Student: The target is a flavin reductase family protein from Burkholderiales.

Target sequence: MDIDLKTLDSSQQYKLLMSSVLPRPIALVTSLDRNGVINAAPFSLFNIMAASPPTVVIGIDARAPGTPKDTARNIQQTGEFVINLVNEPMADKMNLCASALDADVNELEHSGLTAVASVQVAPPRIAESPISLECSRLTALDIGNERSIIVGTIVHYHIKDQFYDVEKGYVLAEQMGLIARMHGRSWYSRTTDLFEVHRPDTSRYA

Starting minibinder: SRRPPTLAYLESPNSGGGPNSPEAREKREAARHFLAGVERWAARNRREGRATPETERADRRAMARLRRVIN

Predicted complex (target, then binder):
């Protein structure tokens, strides 16, 4: 079957696409408002776009047409944010950050997650995260007052020592337990069921 | 539009002028604001029992760098 997306309303389009484009990596984004109040919110419209220069992208829906979410507003106003990757032990606390909260409530305080200073940017990182990426906004695109697409440059990298092999110089990815956003209202995937696809031997064609 | 200064920028040498130049005062003011934020979340971590040697070390290092800019 095929579907002209113009025949669907926004709710139907969202349901179709968010059940199809899987698995999605998760960014638990920390940012500050102008008063230094910490905002934390998870996003699954997120990926690495380039390694050099180190580049990320995040899609952030507006709260309402013309009214950006706190994360998008903070990044627009301050130009800085931290991407905290999410592993399974963080999952319940991450979901508390997605709750609608009063303006006086720090999302990290409500979640039980721990703020800790970044090295280069003003927003804190989350201490529980296996990897934190300090980012500076490179550019932002507004799409129809309904969504912001933030392009960021990674300016500093944090990894917990137990997840980095200093001798071999690589990340111990299987040990981190990173999770991905799946379909439905509440499904996530573990990243433990790996299989290998061997690269073809092309040396005989050289 | 003005970006919030990174800690590296706050620590950078000023472009001429003495300690009372507009740039020097602006860096100190931004550093005071940043420092207050770090002090707030560090105190909260202790109050809530979430402070660890690692978070304390990172927060202390950031505060020391910011205090050097202010001084």
């Amino acid at each position: 079957m095929d579907i002209d997306l113009k025949t669907l309303d926004s709710s139907q389009q969202y349901k179709l696409l968010m059940s199809s484009v899987l698995p999605r990596p998760i960014a638990l984004v920390t940012s500050l408002d102008r008063n230094g109040v910490i905002n934390a919110a998870p996003f699954s419209l997120f990926n690495i776009m380039a390694a050099s220069p180190p580049t990320v992208v995040i899609g952030i829906d507006a709260r309402a047409p013309g009214t950006p979410k706190d994360t998008a507003r903070n990044i627009q106003q301050t130009g800085e944010f931290v991407i905290n990757l999410v592993n399974e032990p963080m999952a319940d606390k991450m979901n508390l950050c997605a709750s609608a909260l009063d303006a006086d409530v720090n999302e990290l305080e409500h979640s039980g997650l721990t703020a800790v200073a970044s090295v280069q940017v003003a927003p804190p990182r989350i201490a529980e995260s296996p990897i934190s990426l300090e980012c500076s906004r490179l550019t932002a695109l507004d799409i129809g007052n309904e969504r912001s697409i933030i392009v960021g440059t990674i300016v500093h990298y944090h990894i917990k020592d137990q997840f980095y092999d200093v001798e071999k110089g690589y990340v111990l990815a299987e040990q981190m337990g990173l999770i991905a956003r799946m379909h439905g209202r509440s499904w996530y995937s573990r990243t433990t069921d790996l299989f290998e696809v061997h690269r073809p031997d092309t040396s005989r064609y050289a | 539009s003005r970006r919030p200064p990174t800690l590296a920028y706050l620590e950078s040498p000023n472009s001429g002028g003495g300690p009372n130049s507009p740039e020097a005062r602006e860096k100190r003011e931004a550093a005071r604001h940043f420092l207050a934020g770090v002090e707030r979340w560090a105190a909260r971590n202790r109050r809530e029992g979430r402070a660890t040697p690692e978070t304390e070390r990172a927060d202390r290092r950031a505060m020391a760098r910011l205090r050097r800019v202010i001084n």

Tutor: All structures and binding outcomes here are computed predictions, not measurements.

Student: The first trial swaps the binder's Asn45→Asp, in helix 2. What happens?

Tutor: It is predicted to diminish binding sharply. Asn45 hydrogen-bonds to the backbone of target Ala115, whereas Asp pairs with target Arg34 in a different binding pose. Losing the amide's hydrogen-bond donor may unseat the binder.

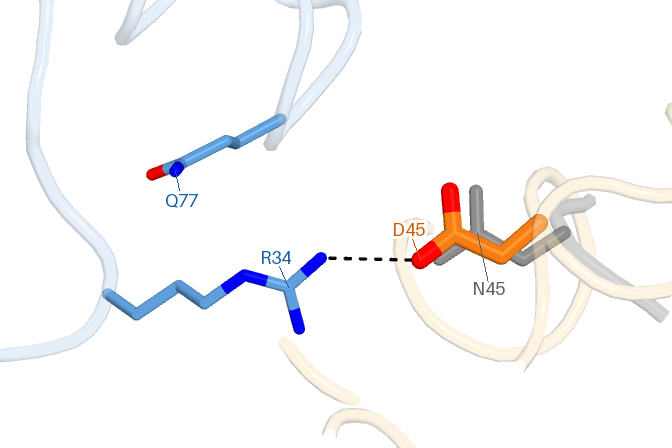
Asn45→Asp near target Arg34 and Gln77, with the old binder overlaid on the new pose (old side chain gray, new orange, target blue). Dashes in these pictures mark polar contacts in a single prediction; the text goes by what most predictions agree on, which may be fewer bonds.

Student: What about Thr55→Ile, in helix 3?

Tutor: Predicted binding is essentially unchanged. Ile keeps Thr's contact with target Val116 and also reaches Ala127, to no evident benefit. The starting design remains the parent.

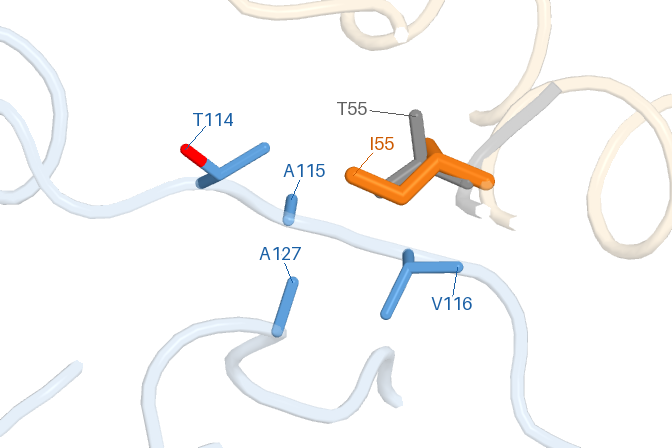
Thr55→Ile with target Thr114, Ala115, Val116 and Ala127.

Student: And Gly37→Ala, in helix 2?

Tutor: That is expected to enhance affinity, and it becomes the parent. Gly makes no consistent target contact, while Ala rests against target Gly36. The methyl probably fills a small gap and may steady the helix.

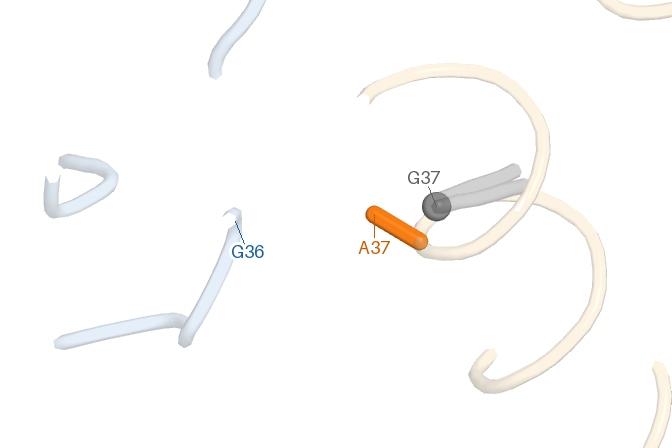
Gly37→Ala with target Gly36.

Student: How does Thr55→Trp fare?

Tutor: It comes out far behind in the prediction. Thr sits against target Val116, but with Trp no reliable pose emerges. Since Ile is tolerated, the indole may simply be too bulky.

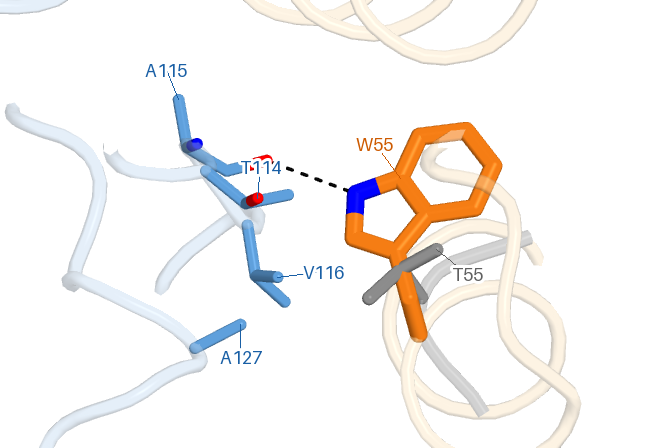
Thr55→Trp with target Thr114, Ala115, Val116 and Ala127.

Student: Next is Phe34→Tyr, in helix 2.

Tutor: This is predicted to improve binding, so it is carried forward. Phe touches target Ala122, and Tyr touches both Ala122 and Leu32. The longer side chain seems to span this nonpolar patch better.

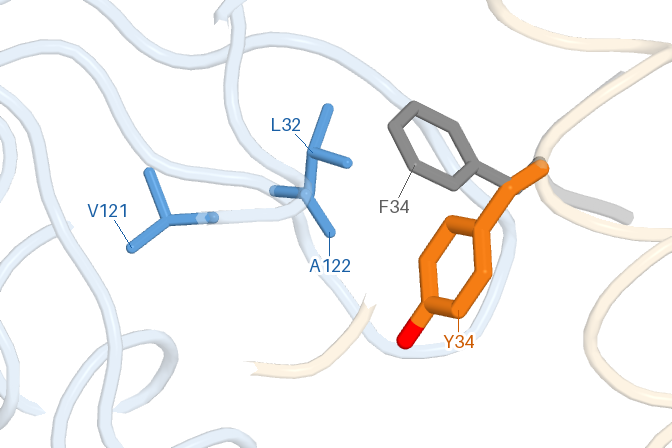
Phe34→Tyr with target Leu32, Val121 and Ala122.

Student: What does Asp59→Ser do in helix 3?

Tutor: It is predicted to destabilize the complex greatly. Asp lies against target Val116 and hydrogen-bonds to the backbone of Ala117. Ser only grazes Ala117, and the binder shifts. It is probably too short to hold that bond.

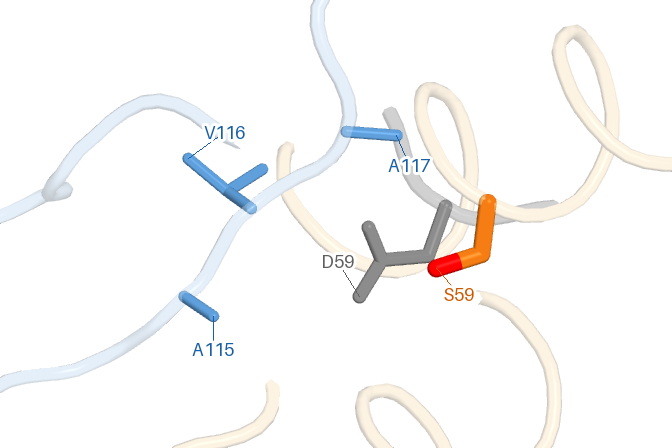
Asp59→Ser with target Ala115, Val116 and Ala117.

Student: And His33→Tyr, in helix 2?

Tutor: Expect reduced affinity. His contacts target Asn35 and hydrogen-bonds to the backbones of target Arg34 and Gly36, while Tyr merely brushes Arg34. The smaller ring, with its nitrogens, apparently suits this loop better.

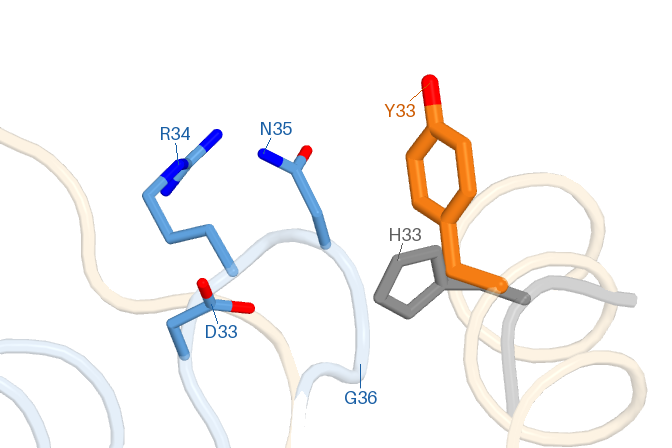
His33→Tyr with target Asp33, Arg34, Asn35 and Gly36.

Student: What about reversing a charge in helix 2 with Arg44→Asp?

Tutor: It comes out level in the prediction, so the parent stays. Arg touches target Glu109 and bonds to its backbone, whereas Asp puts a like charge beside it. However, binder Arg47 gains a salt bridge to Glu109, which may compensate.

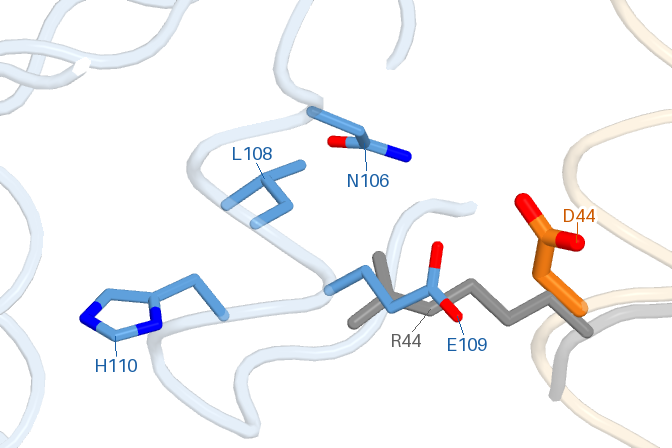
Arg44→Asp with target Asn106, Leu108, Glu109 and His110.

Student: And Tyr34→Asp?

Tutor: Binding is predicted to be severely impaired. Tyr covers target Leu32 and Ala122, which Asp hardly reaches. A short, charged side chain seems a poor match for that patch.

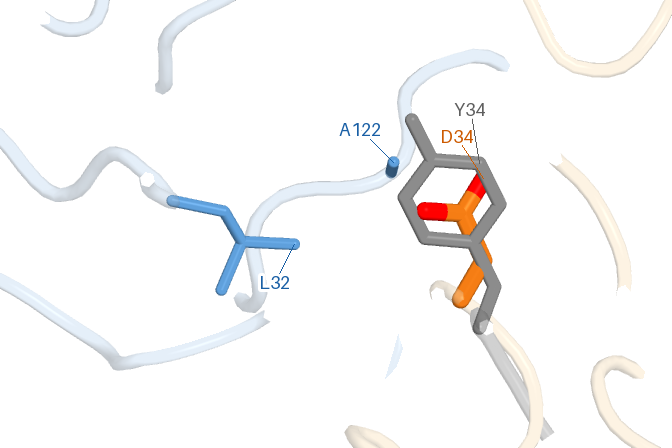
Tyr34→Asp with target Leu32 and Ala122.

Student: How about Pro5→Tyr, in the N-terminal loop?

Tutor: It makes little predicted difference and isn't kept. Pro touches target Gln120 and Val155. Tyr instead meets target Arg34 and forms a backbone-to-backbone hydrogen bond with Gln77. The loop appears to trade one set of contacts for a comparable one.

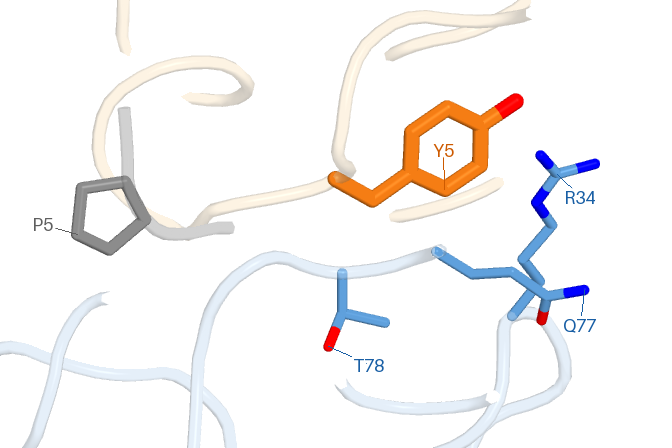
Pro5→Tyr near target Arg34, Gln77 and Thr78, with the old binder overlaid on the new pose.

Student: What follows from Trp41→Leu, in helix 2?

Tutor: A large drop in affinity is expected. Trp nestles among target Ile38, Ala115, Val116, Ala117 and Pro124, and Leu retains only Val116 and Pro124. It likely leaves much of this hydrophobic site unfilled.

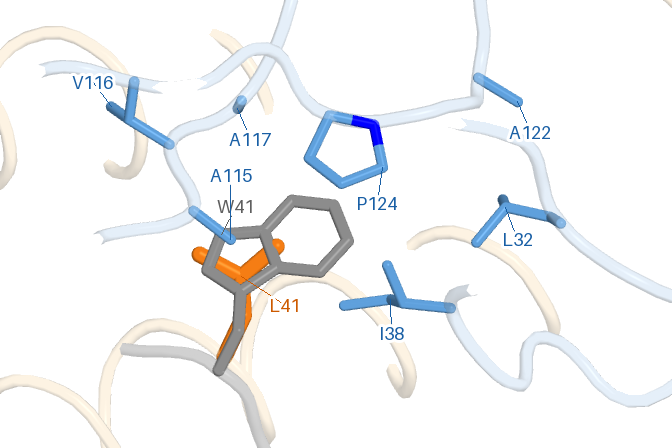
Trp41→Leu with target Leu32, Ile38, Ala115, Val116, Ala117, Ala122 and Pro124.

Student: And Leu7→Glu, in helix 1?

Tutor: The swap is predicted to diminish binding. Both residues touch target Gln120 and form a backbone hydrogen bond with it, but Glu loses Leu's contact with Val121. That nonpolar contact seems to matter.

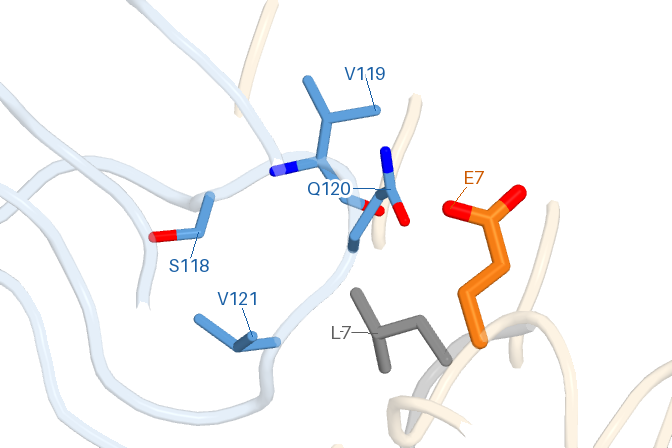
Leu7→Glu with target Ser118, Val119, Gln120 and Val121.

Student: What about Trp41→Met?

Tutor: It falls far behind the parent in the prediction. Met keeps Trp's target partners except Ile38, yet touching them is evidently not enough. Taken with Leu, this suggests the site needs a broad, rigid ring that reaches Ile38.

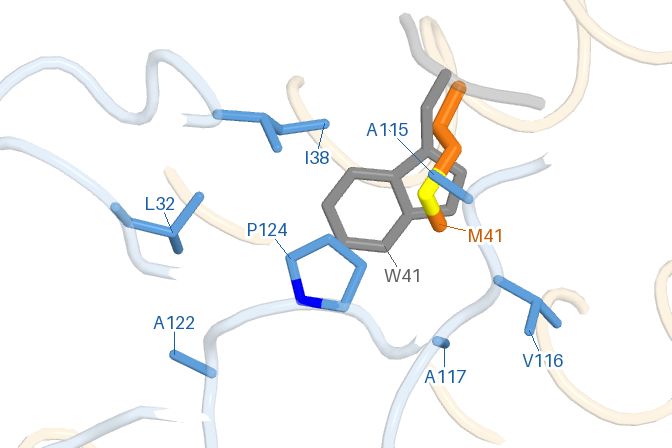
Trp41→Met with target Leu32, Ile38, Ala115, Val116, Ala117, Ala122 and Pro124.

Student: And Asp59→Leu?

Tutor: This is predicted to impair binding badly. Leu lies against target Val116 and Ala117, but cannot make Asp's hydrogen bond to the Ala117 backbone. Ser loses it too, so that bond probably matters more than bulk.

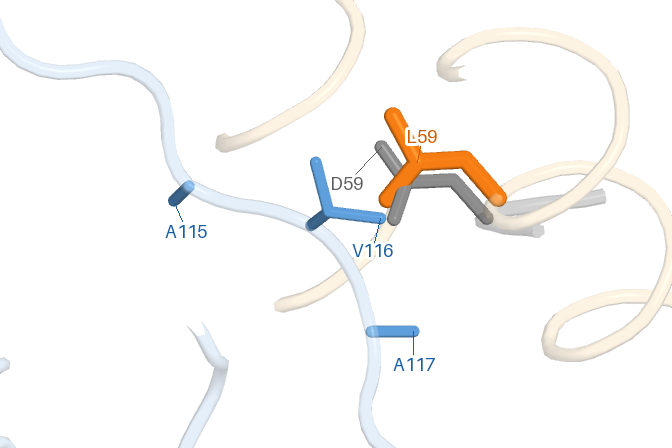
Asp59→Leu with target Ala115, Val116 and Ala117.

Student: What does Asn45→Asp do in the current parent?

Tutor: Again it is predicted to destabilize the complex severely. Asn touches target Thr114 and bonds to the Ala115 backbone, while Asp yields no dependable pose. This fits a need for a donor, which a carboxylate cannot supply.

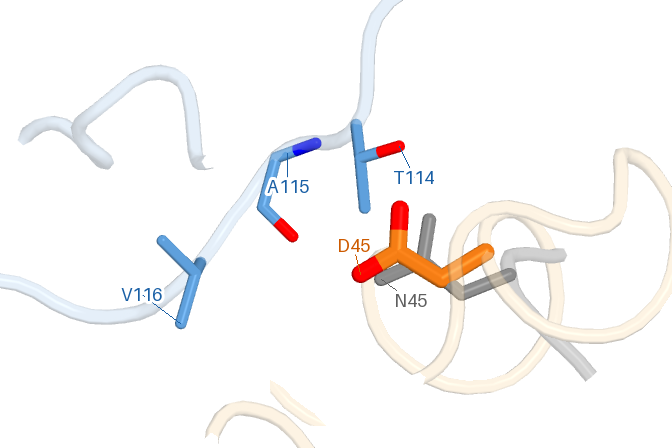
Asn45→Asp near target Thr114, Ala115 and Val116, with the variant overlaid on the earlier design's pose.

Student: And Ala62→Tyr, in helix 3?

Tutor: That is predicted to boost binding, and it is kept. Ala scarcely reaches target Ala117. Tyr lies against Ala117 and Ala122 and hydrogen-bonds to the Ala122 backbone, so it plausibly bridges a gap. The binder's N-terminal loop also changes contacts, with Pro4 and Pro5 meeting target Thr78.

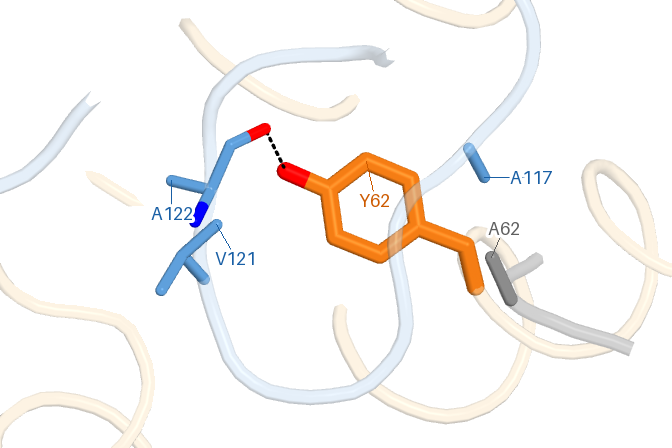
Ala62→Tyr with target Ala117, Val121 and Ala122.

Student: Which design is best overall?

Tutor: The one combining Gly37→Ala, Phe34→Tyr and Ala62→Tyr. It comes out far ahead of the start in the prediction, with a confidently modelled interface.

Final sequence: SRRPPTLAYLESPNSGGGPNSPEAREKREAARHYLAAVERWAARNRREGRATPETERADRRYMARLRRVIN

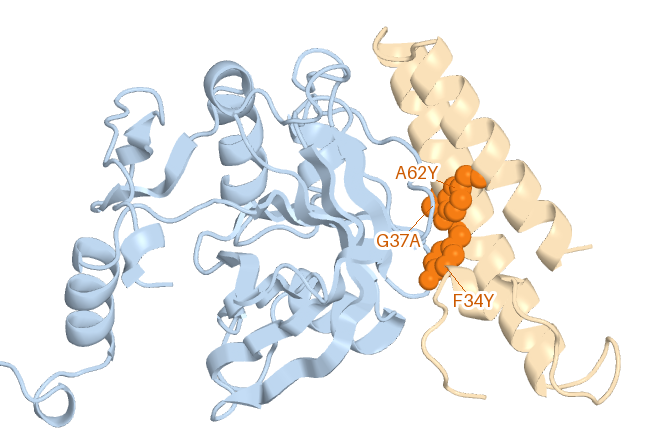
The final complex, with the target pale blue, the binder pale orange and side chains that differ from the start as orange spheres.

Student: So what does this target want from a binder?

Tutor: The predictions favor helices 2 and 3 covering the target's Ala115 to Pro124 stretch and nearby Leu32 and Ile38. Binder Trp41 fills the hydrophobic site, Tyr34 and Tyr62 meet Ala122, Ala37 fits against Gly36, and Leu7 reaches Val121.

They also favor polar side chains matched to the target's backbone: Asn45 for Ala115, Asp59 for Ala117 and Tyr62 for Ala122, along with His33 beside the Asn35 loop. Binder positions 5 and 44 look more forgiving, and 55 accepts Thr or Ile.

They argue against acidic residues at binder positions 7, 34 and 45, Leu or Met at 41, Ser or Leu at 59, Tyr at 33 and the bulk of Trp at 55.